# Fitting a minibinder to a phage protein

The site on this phage protein, from an unclassified Caudoviricetes virus, mixes aromatic rings with polar and charged groups along strands and loops. A binder has to cover the rings while offering partners to the polar groups it takes out of water.

Target sequence: MKTDDIIMLDCKKEGNRELINKFLWKVKPCAKILEKNHYTRTEIAPIELLEQVLHGMCERYPYKLQQIWTYSEEKKFKFYHMGVIHVTDTYEWLGDVNGVTLWEVVAKAIIKIYADLKKEKTEQ

Starting 67-residue minibinder: MTVFIVGDRARVLGPDEPVDDAEVDRLLKQGRHVFLIPVDERPTERMLEQYKGAAQRAAAEYDRYAQ

Predicted starting complex, target first:
Amino acid sequence: MKTDDIIMLDCKKEGNRELINKFLWKVKPCAKILEKNHYTRTEIAPIELLEQVLHGMCERYPYKLQQIWTYSEEKKFKFYHMGVIHVTDTYEWLGDVNGVTLWEVVAKAIIKIYADLKKEKTEQ
Amino acid sequence: MTVFIVGDRARVLGPDEPVDDAEVDRLLKQGRHVFLIPVDERPTERMLEQYKGAAQRAAAEYDRYAQ
Repeated sequence: MKTDDIIMLDCKKEGNRELINKFLWKVKPCAKILEKNHYTRTEIAPIELLEQVLHGMCERYPYKLQQIWTYSEEKKFKFYHMGVIHVTDTYEWLGDVNGVTLWEVVAKAIIKIYADLKKEKTEQ
Repeated sequence: MTVFIVGDRARVLGPDEPVDDAEVDRLLKQGRHVFLIPVDERPTERMLEQYKGAAQRAAAEYDRYAQ
């Protein structure tokens, strides 16, 4: 399953969170921190460890997350939306990540940034 | 500083400029999506266009998730 397919998954659907979690193990910094903390590939990664990974990526590499806050009168559910930005002289908007939980959005942001990092490495 | 977006229009609210809750309530009752984008500095025209595009995508994704 490719990065774009994973990012479009909706964690309200059964099994999708587990698919995203499995994909996180392909992200080297995620695999490293999860192994260090004795997680297995089937256990859902804790949001705190994923936040550490995302924070570290945005400190080390020129990426930024832009929150977009949504109001809704019916408030049927919480909805998180973020822009993933590659901070270059052109301020490149790589794409968006969405979710009904923070876990979902953070996981997708990590995957999106990692995919862009791998793309730049291949093009060198 | 906050960018206030409804439809294809964006307005920049200064650091001390509060969101008009009555305006938001009215817009929500009309079935509109209202977006607030916190920013650290005044956006350029290019950034504003990016924010408006993101708001349109967010509205579509919100509707998809609401199913």

All structures and outcomes here are model predictions, untested by experiment. Each candidate carries mutations in the binder and is compared with the template, the best design so far.

## Candidate 1: R57K

Problem: Does R57K strengthen or weaken the complex?

Solution: It greatly weakens the predicted complex. R57, in the binder's second helix, packs against target D96 and forms a salt bridge with it. With lysine, no reliable binding geometry emerges. The charge is unchanged, so arginine's reach or broad guanidinium group probably matters.

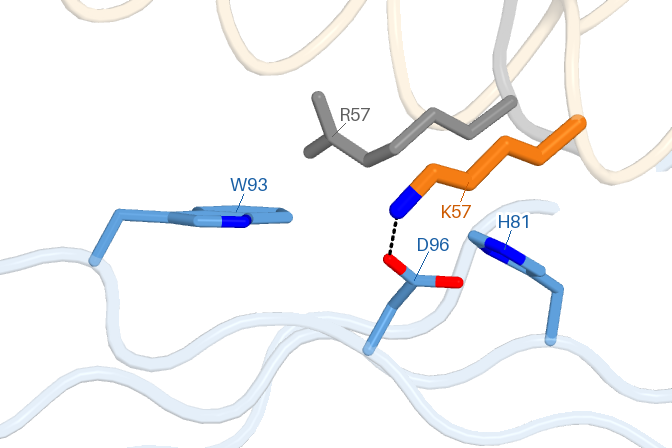
R57K near target H81, W93 and D96, with the old side chain gray, the new one orange and target residues blue. In every panel, a dashed line is a polar contact in that particular model; the text goes by what most predictions agree on, which may be fewer bonds.

## Candidate 2: P38I and Y62S

Problem: In your opinion, do P38I and Y62S push affinity up or down?

Solution: Far down, by prediction. P38, in the binder's third strand, hydrogen-bonds through its backbone to target Q66 and touches Q67 and W69. Y62, in the second helix, hydrogen-bonds to target S72 and rests against F77 and F79. The double mutant cannot be placed confidently, and neither mutation can be singled out.

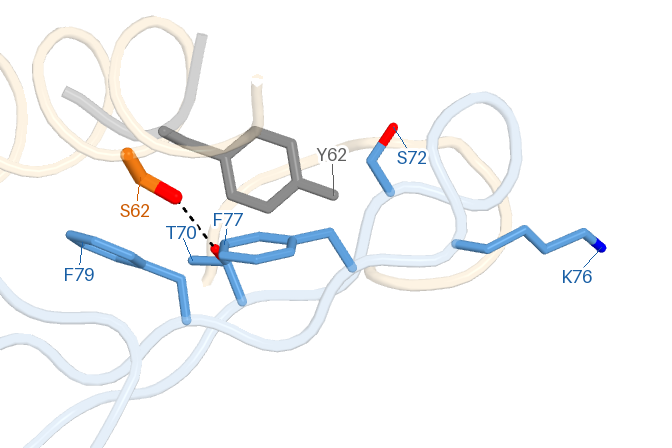
Y62S beside target S72, F77 and F79.

## Candidate 3: Y62W

Problem: Is the Y62W variant going to bind worse?

Solution: No, about equally in the model. Tryptophan gives up the hydrogen bond to target S72 but still contacts S72, F77 and F79, and reaches E73. An aromatic ring seems more important here than the hydroxyl. The template keeps tyrosine.

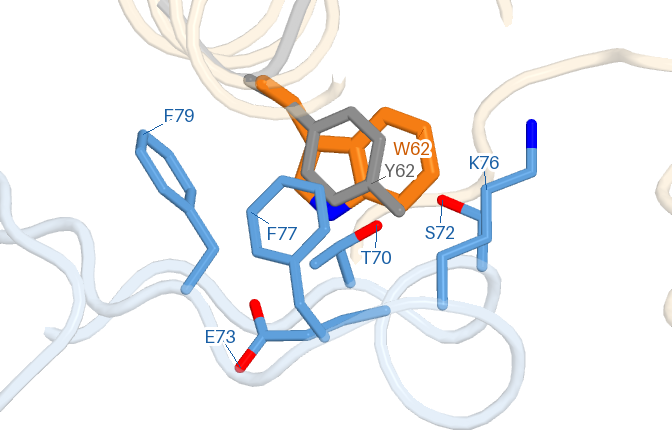
Y62W among target S72, E73, F77 and F79.

## Candidate 4: R46S

Problem: Summarise the binding consequence of R46S.

Solution: Predicted binding is essentially unaltered. R46, in the second helix, touches target T90 and hydrogen-bonds to its backbone, whereas serine makes no lasting contact. Those interactions apparently contribute little. The template stays.

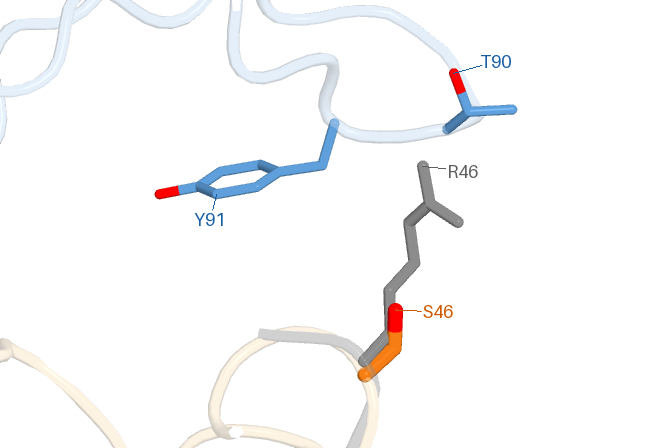
R46S near target T90 and Y91.

## Candidate 5: K29M and A66V

Problem: Estimate whether K29M with A66V improves, impairs or maintains binding.

Solution: The pair likely maintains predicted binding. Position 29, in the first helix, makes no lasting target contact with either residue. Near the binder's C-terminus, valine touches target F77 as alanine does, while binder Y62 loses its packing against target S72. Neither mutation is kept.

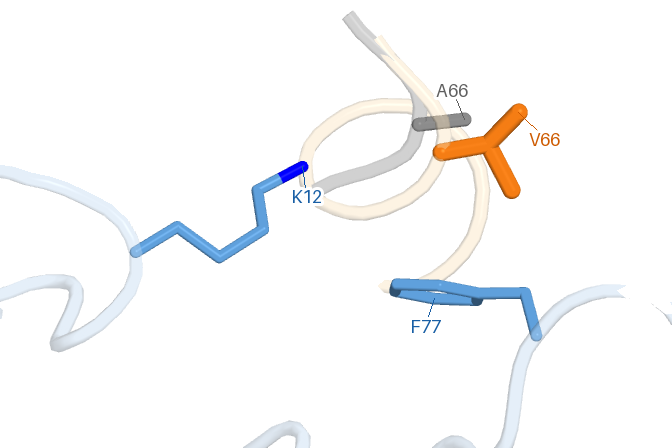
A66V near target K12 and F77.

## Candidate 6: R46W and A54S

Problem: Do R46W and A54S strengthen or weaken the complex?

Solution: They strengthen the predicted complex, and both enter the template. W46 trades arginine's contacts with target T90 for packing against Y91. Further along the helix, S54 retains alanine's contact with target W93 and adds hydrogen bonds to H81 and D96. A small hydroxyl plausibly suits these polar neighbours, although the credit cannot be divided.

Elsewhere, binder Y65 gains packing against target K12 and E104. Binder Q50 loses its hydrogen bond to target Y91, and binder R57 its packing against D96.

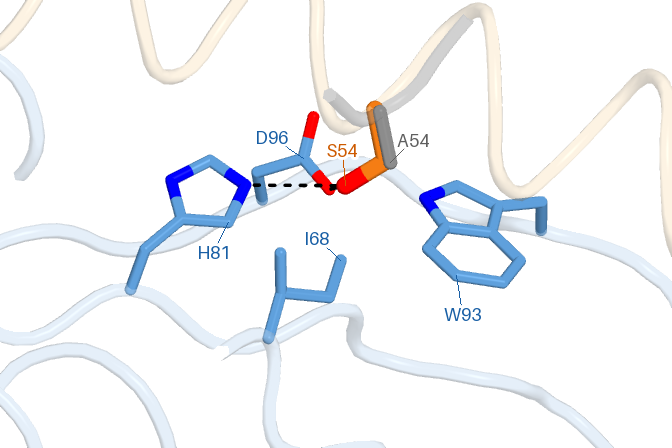
A54S among target H81, W93 and D96.

## Candidate 7: V24K and Y62K

Problem: Would you expect V24K and Y62K to push affinity up or down?

Solution: Sharply down, the model predicts, and it finds no dependable arrangement. In the template, first-helix V24 lies against target Y71, and Y62 against target F77 and F79. Both mutations bring charge to hydrophobic contacts, so either could be responsible.

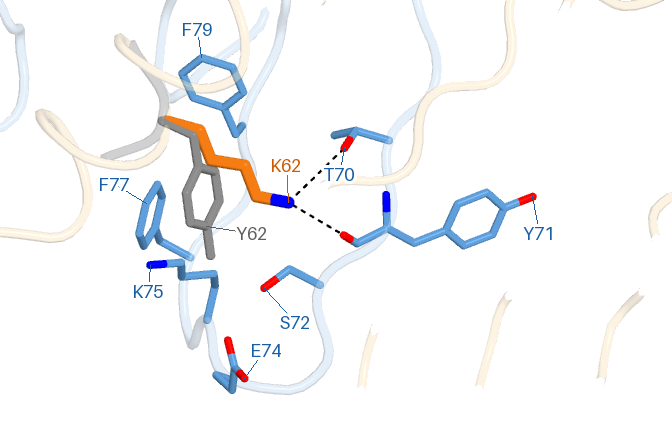
Y62K near target K75, F77 and F79.

## Candidate 8: F35H

Problem: Is the F35H variant going to bind worse?

Solution: No, far better by prediction, and it becomes the template. F35, in the third strand, lies over target I68 and T70. Histidine leaves I68 but stays against T70 and hydrogen-bonds to it, suggesting that this threonine favors a polar ring. Binder Y62 also gains contact with T70, while binder Y65 loses packing against target K12 and E104 and a hydrogen bond to the L9 backbone.

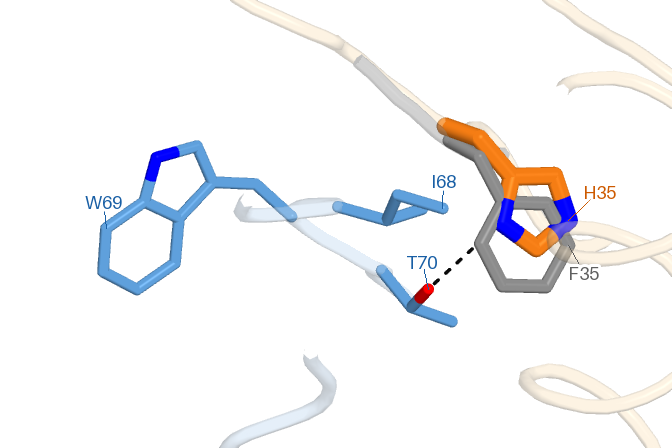
F35H beside target I68, W69 and T70.

## Candidate 9: L28H

Problem: Summarise the binding consequence of L28H.

Solution: Predicted binding is greatly reduced. L28, in the first helix, sits against target Y71 and S72. Histidine keeps both contacts and adds a hydrogen bond to the Y71 backbone, so the contacts alone do not explain the drop.

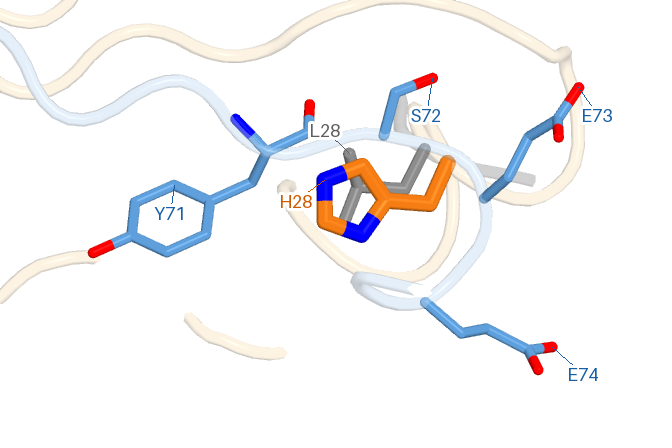
L28H beside target Y71 and S72.

## Candidate 10: L28Y

Problem: Estimate whether L28Y improves, impairs or maintains binding.

Solution: It likely impairs binding, with a large predicted drop. Tyrosine touches target S72 and K75 but abandons Y71. Taken with L28H, this suggests that a flexible aliphatic side chain fits better than a polar ring. Leucine stays.

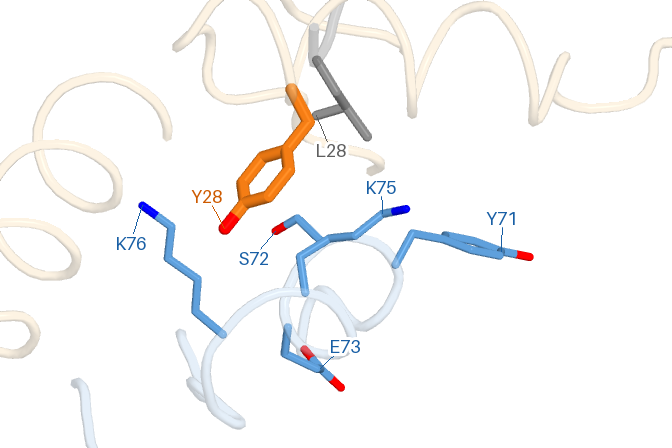
L28Y near target Y71, S72 and K75.

## Candidate 11: R64I

Problem: Does R64I strengthen or weaken the complex?

Solution: It weakens the modelled complex. R64, late in the second helix, only grazes target M8, and isoleucine has no persistent partner. Binder L28 gains contact with target E73, and binder Y65 a hydrogen bond to target N98. These shifts hardly explain the decline; isoleucine's lower helix propensity might contribute.

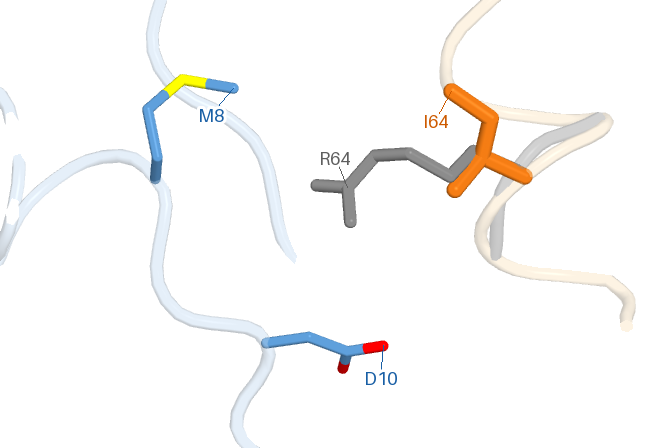
R64I near target M8 and D10.

## Candidate 12: P38Y

Problem: In your view, does P38Y push affinity up or down?

Solution: Neither direction, the prediction suggests. Tyrosine preserves proline's contact with target W69 but loses the backbone hydrogen bond to Q66, which therefore looks dispensable here. The template keeps proline.

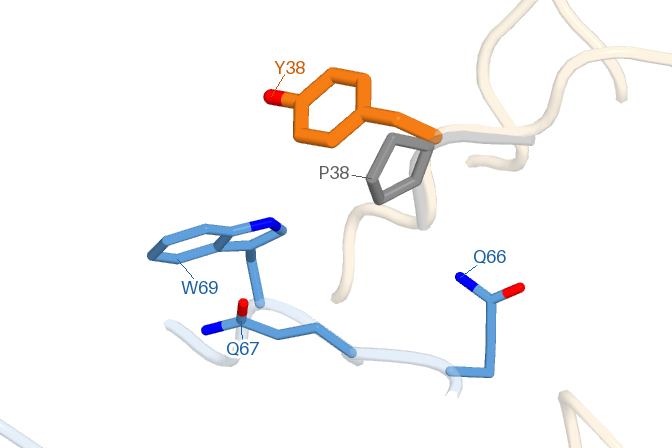
P38Y beside target Q66, Q67 and W69.

## Candidate 13: H33N and R57H

Problem: Is the variant with H33N and R57H going to bind worse?

Solution: Yes, far worse by prediction, with no trustworthy placement on the target. H33, in a binder loop, merely brushes target T70, Y71 and S72, while R57 forms the salt bridge to target D96. Short, mostly neutral histidine probably cannot replace it, which fits R57K, though H33N may contribute.

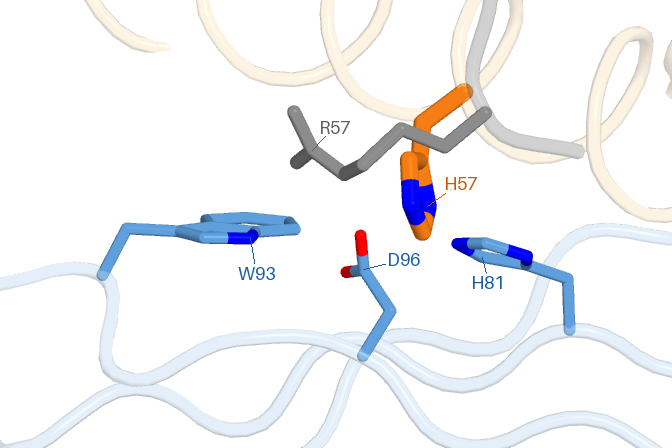
R57H near target H81, W93 and D96.

## Candidate 14: Y62E

Problem: Summarise the binding consequence of Y62E.

Solution: Expected binding is strongly reduced. The template's Y62 contacts target T70, S72, F77 and F79 and hydrogen-bonds to the K75 backbone. Glutamate touches K75 and the phenylalanines but loses the rest, although binder Y65 regains its hydrogen bond to target L9. A carboxylate is probably a poor substitute for a ring against this hydrophobic patch.

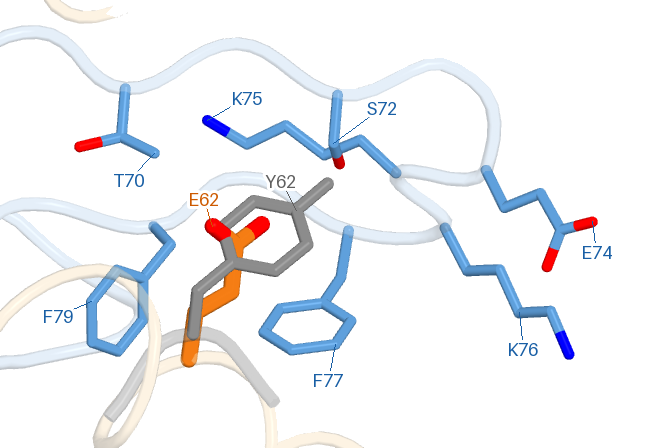
Y62E among target K75, F77 and F79.

## Candidate 15: M47N and Y65A

Problem: Estimate whether M47N with Y65A improves, impairs or maintains binding.

Solution: The pair likely impairs it, by a wide computed margin. Both positions lie in the second helix. M47 rests on target Y91, which asparagine scarcely reaches. Y65 nestles among target D10, F77, F79, N98, G99 and V100 and hydrogen-bonds to E104 and K108. Alanine retains only the phenylalanine contacts and a backbone hydrogen bond to target K12. Emptying this pocket is a plausible cause, but M47N may share responsibility.

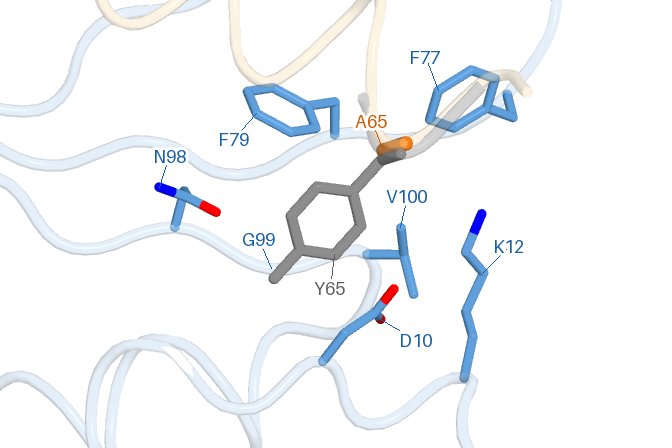
Y65A among target D10, F77, F79, N98 and V100.

## Candidate 16: L36A

Problem: Does L36A strengthen or weaken the complex?

Solution: It weakens the predicted complex. Like leucine, alanine in the third strand pairs its backbone with target W69 and touches Y71. Binder V24 and V34 gain contact with Y71, while binder Y62 loses target T70. The smaller side chain may leave a gap that these adjustments fill poorly.

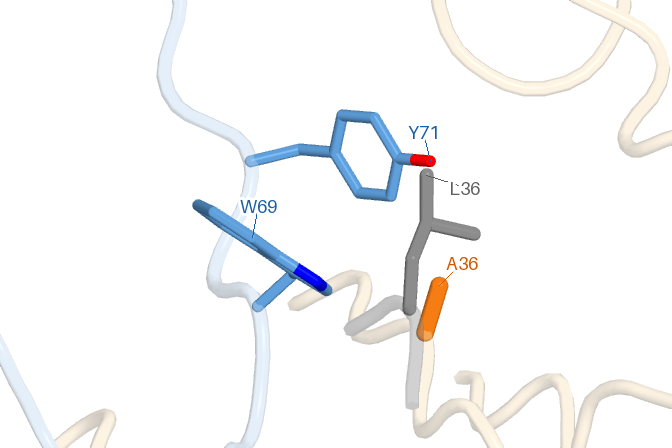
L36A beside target W69 and Y71.

## Candidate 17: R32E and Y62S

Problem: Would you say R32E and Y62S push affinity up or down?

Solution: Down, according to the model. Loop position 32 only skims target Y71 and S72 with either residue. Of tyrosine's partners, S62 keeps just target F79, while binder Y65 gains a hydrogen bond to target N98. Losing the ring fits the earlier results at position 62, but the charge reversal at 32 could also matter.

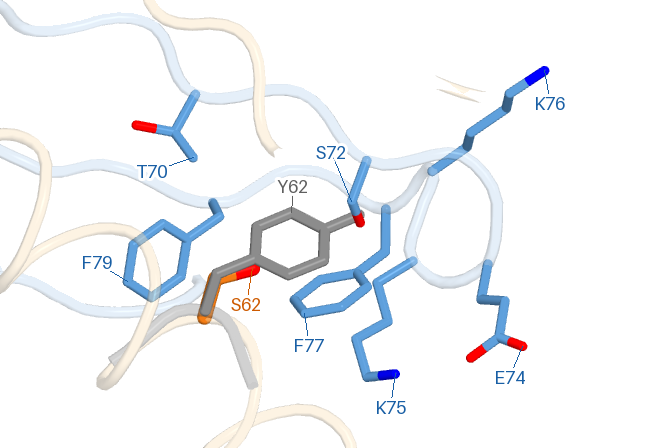
Y62S near target T70, S72, F77 and F79.

## What this target wants from a binder

The best design is candidate 8, which carries F35H, R46W and A54S. It is predicted to bind far better than the starting design, with a confidently modelled interface.

Final sequence: MTVFIVGDRARVLGPDEPVDDAEVDRLLKQGRHVHLIPVDERPTEWMLEQYKGSAQRAAAEYDRYAQ

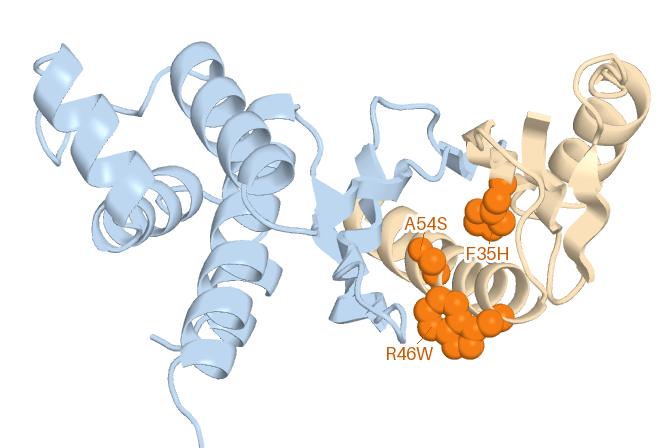
The final complex, with the target pale blue, the binder pale orange and side chains that differ from the start as orange spheres.

The predictions favor a binder strand whose V34 and L36 pair backbones with target Y71 and W69. Between them, histidine at 35 offers target T70 a hydrogen bond, while leucines at 28 and 36 cover Y71.

Along the second helix, they favor arginine at binder position 57 for target D96, and tyrosine or tryptophan at 62 for target F77 and F79. Binder W46, against target Y91, and S54, bonded to target H81 and D96, are supported as a pair. Binder M47 and the pocket-filling Y65 are likewise best retained, although they are only tested together.

The models tolerate some variation at binder positions 29, 38, 46 and 66. They disfavor polar rings at 28, alanine at 36, isoleucine at 64, replacing arginine at 57 even with lysine, and trading the ring at 62 for a small or charged side chain.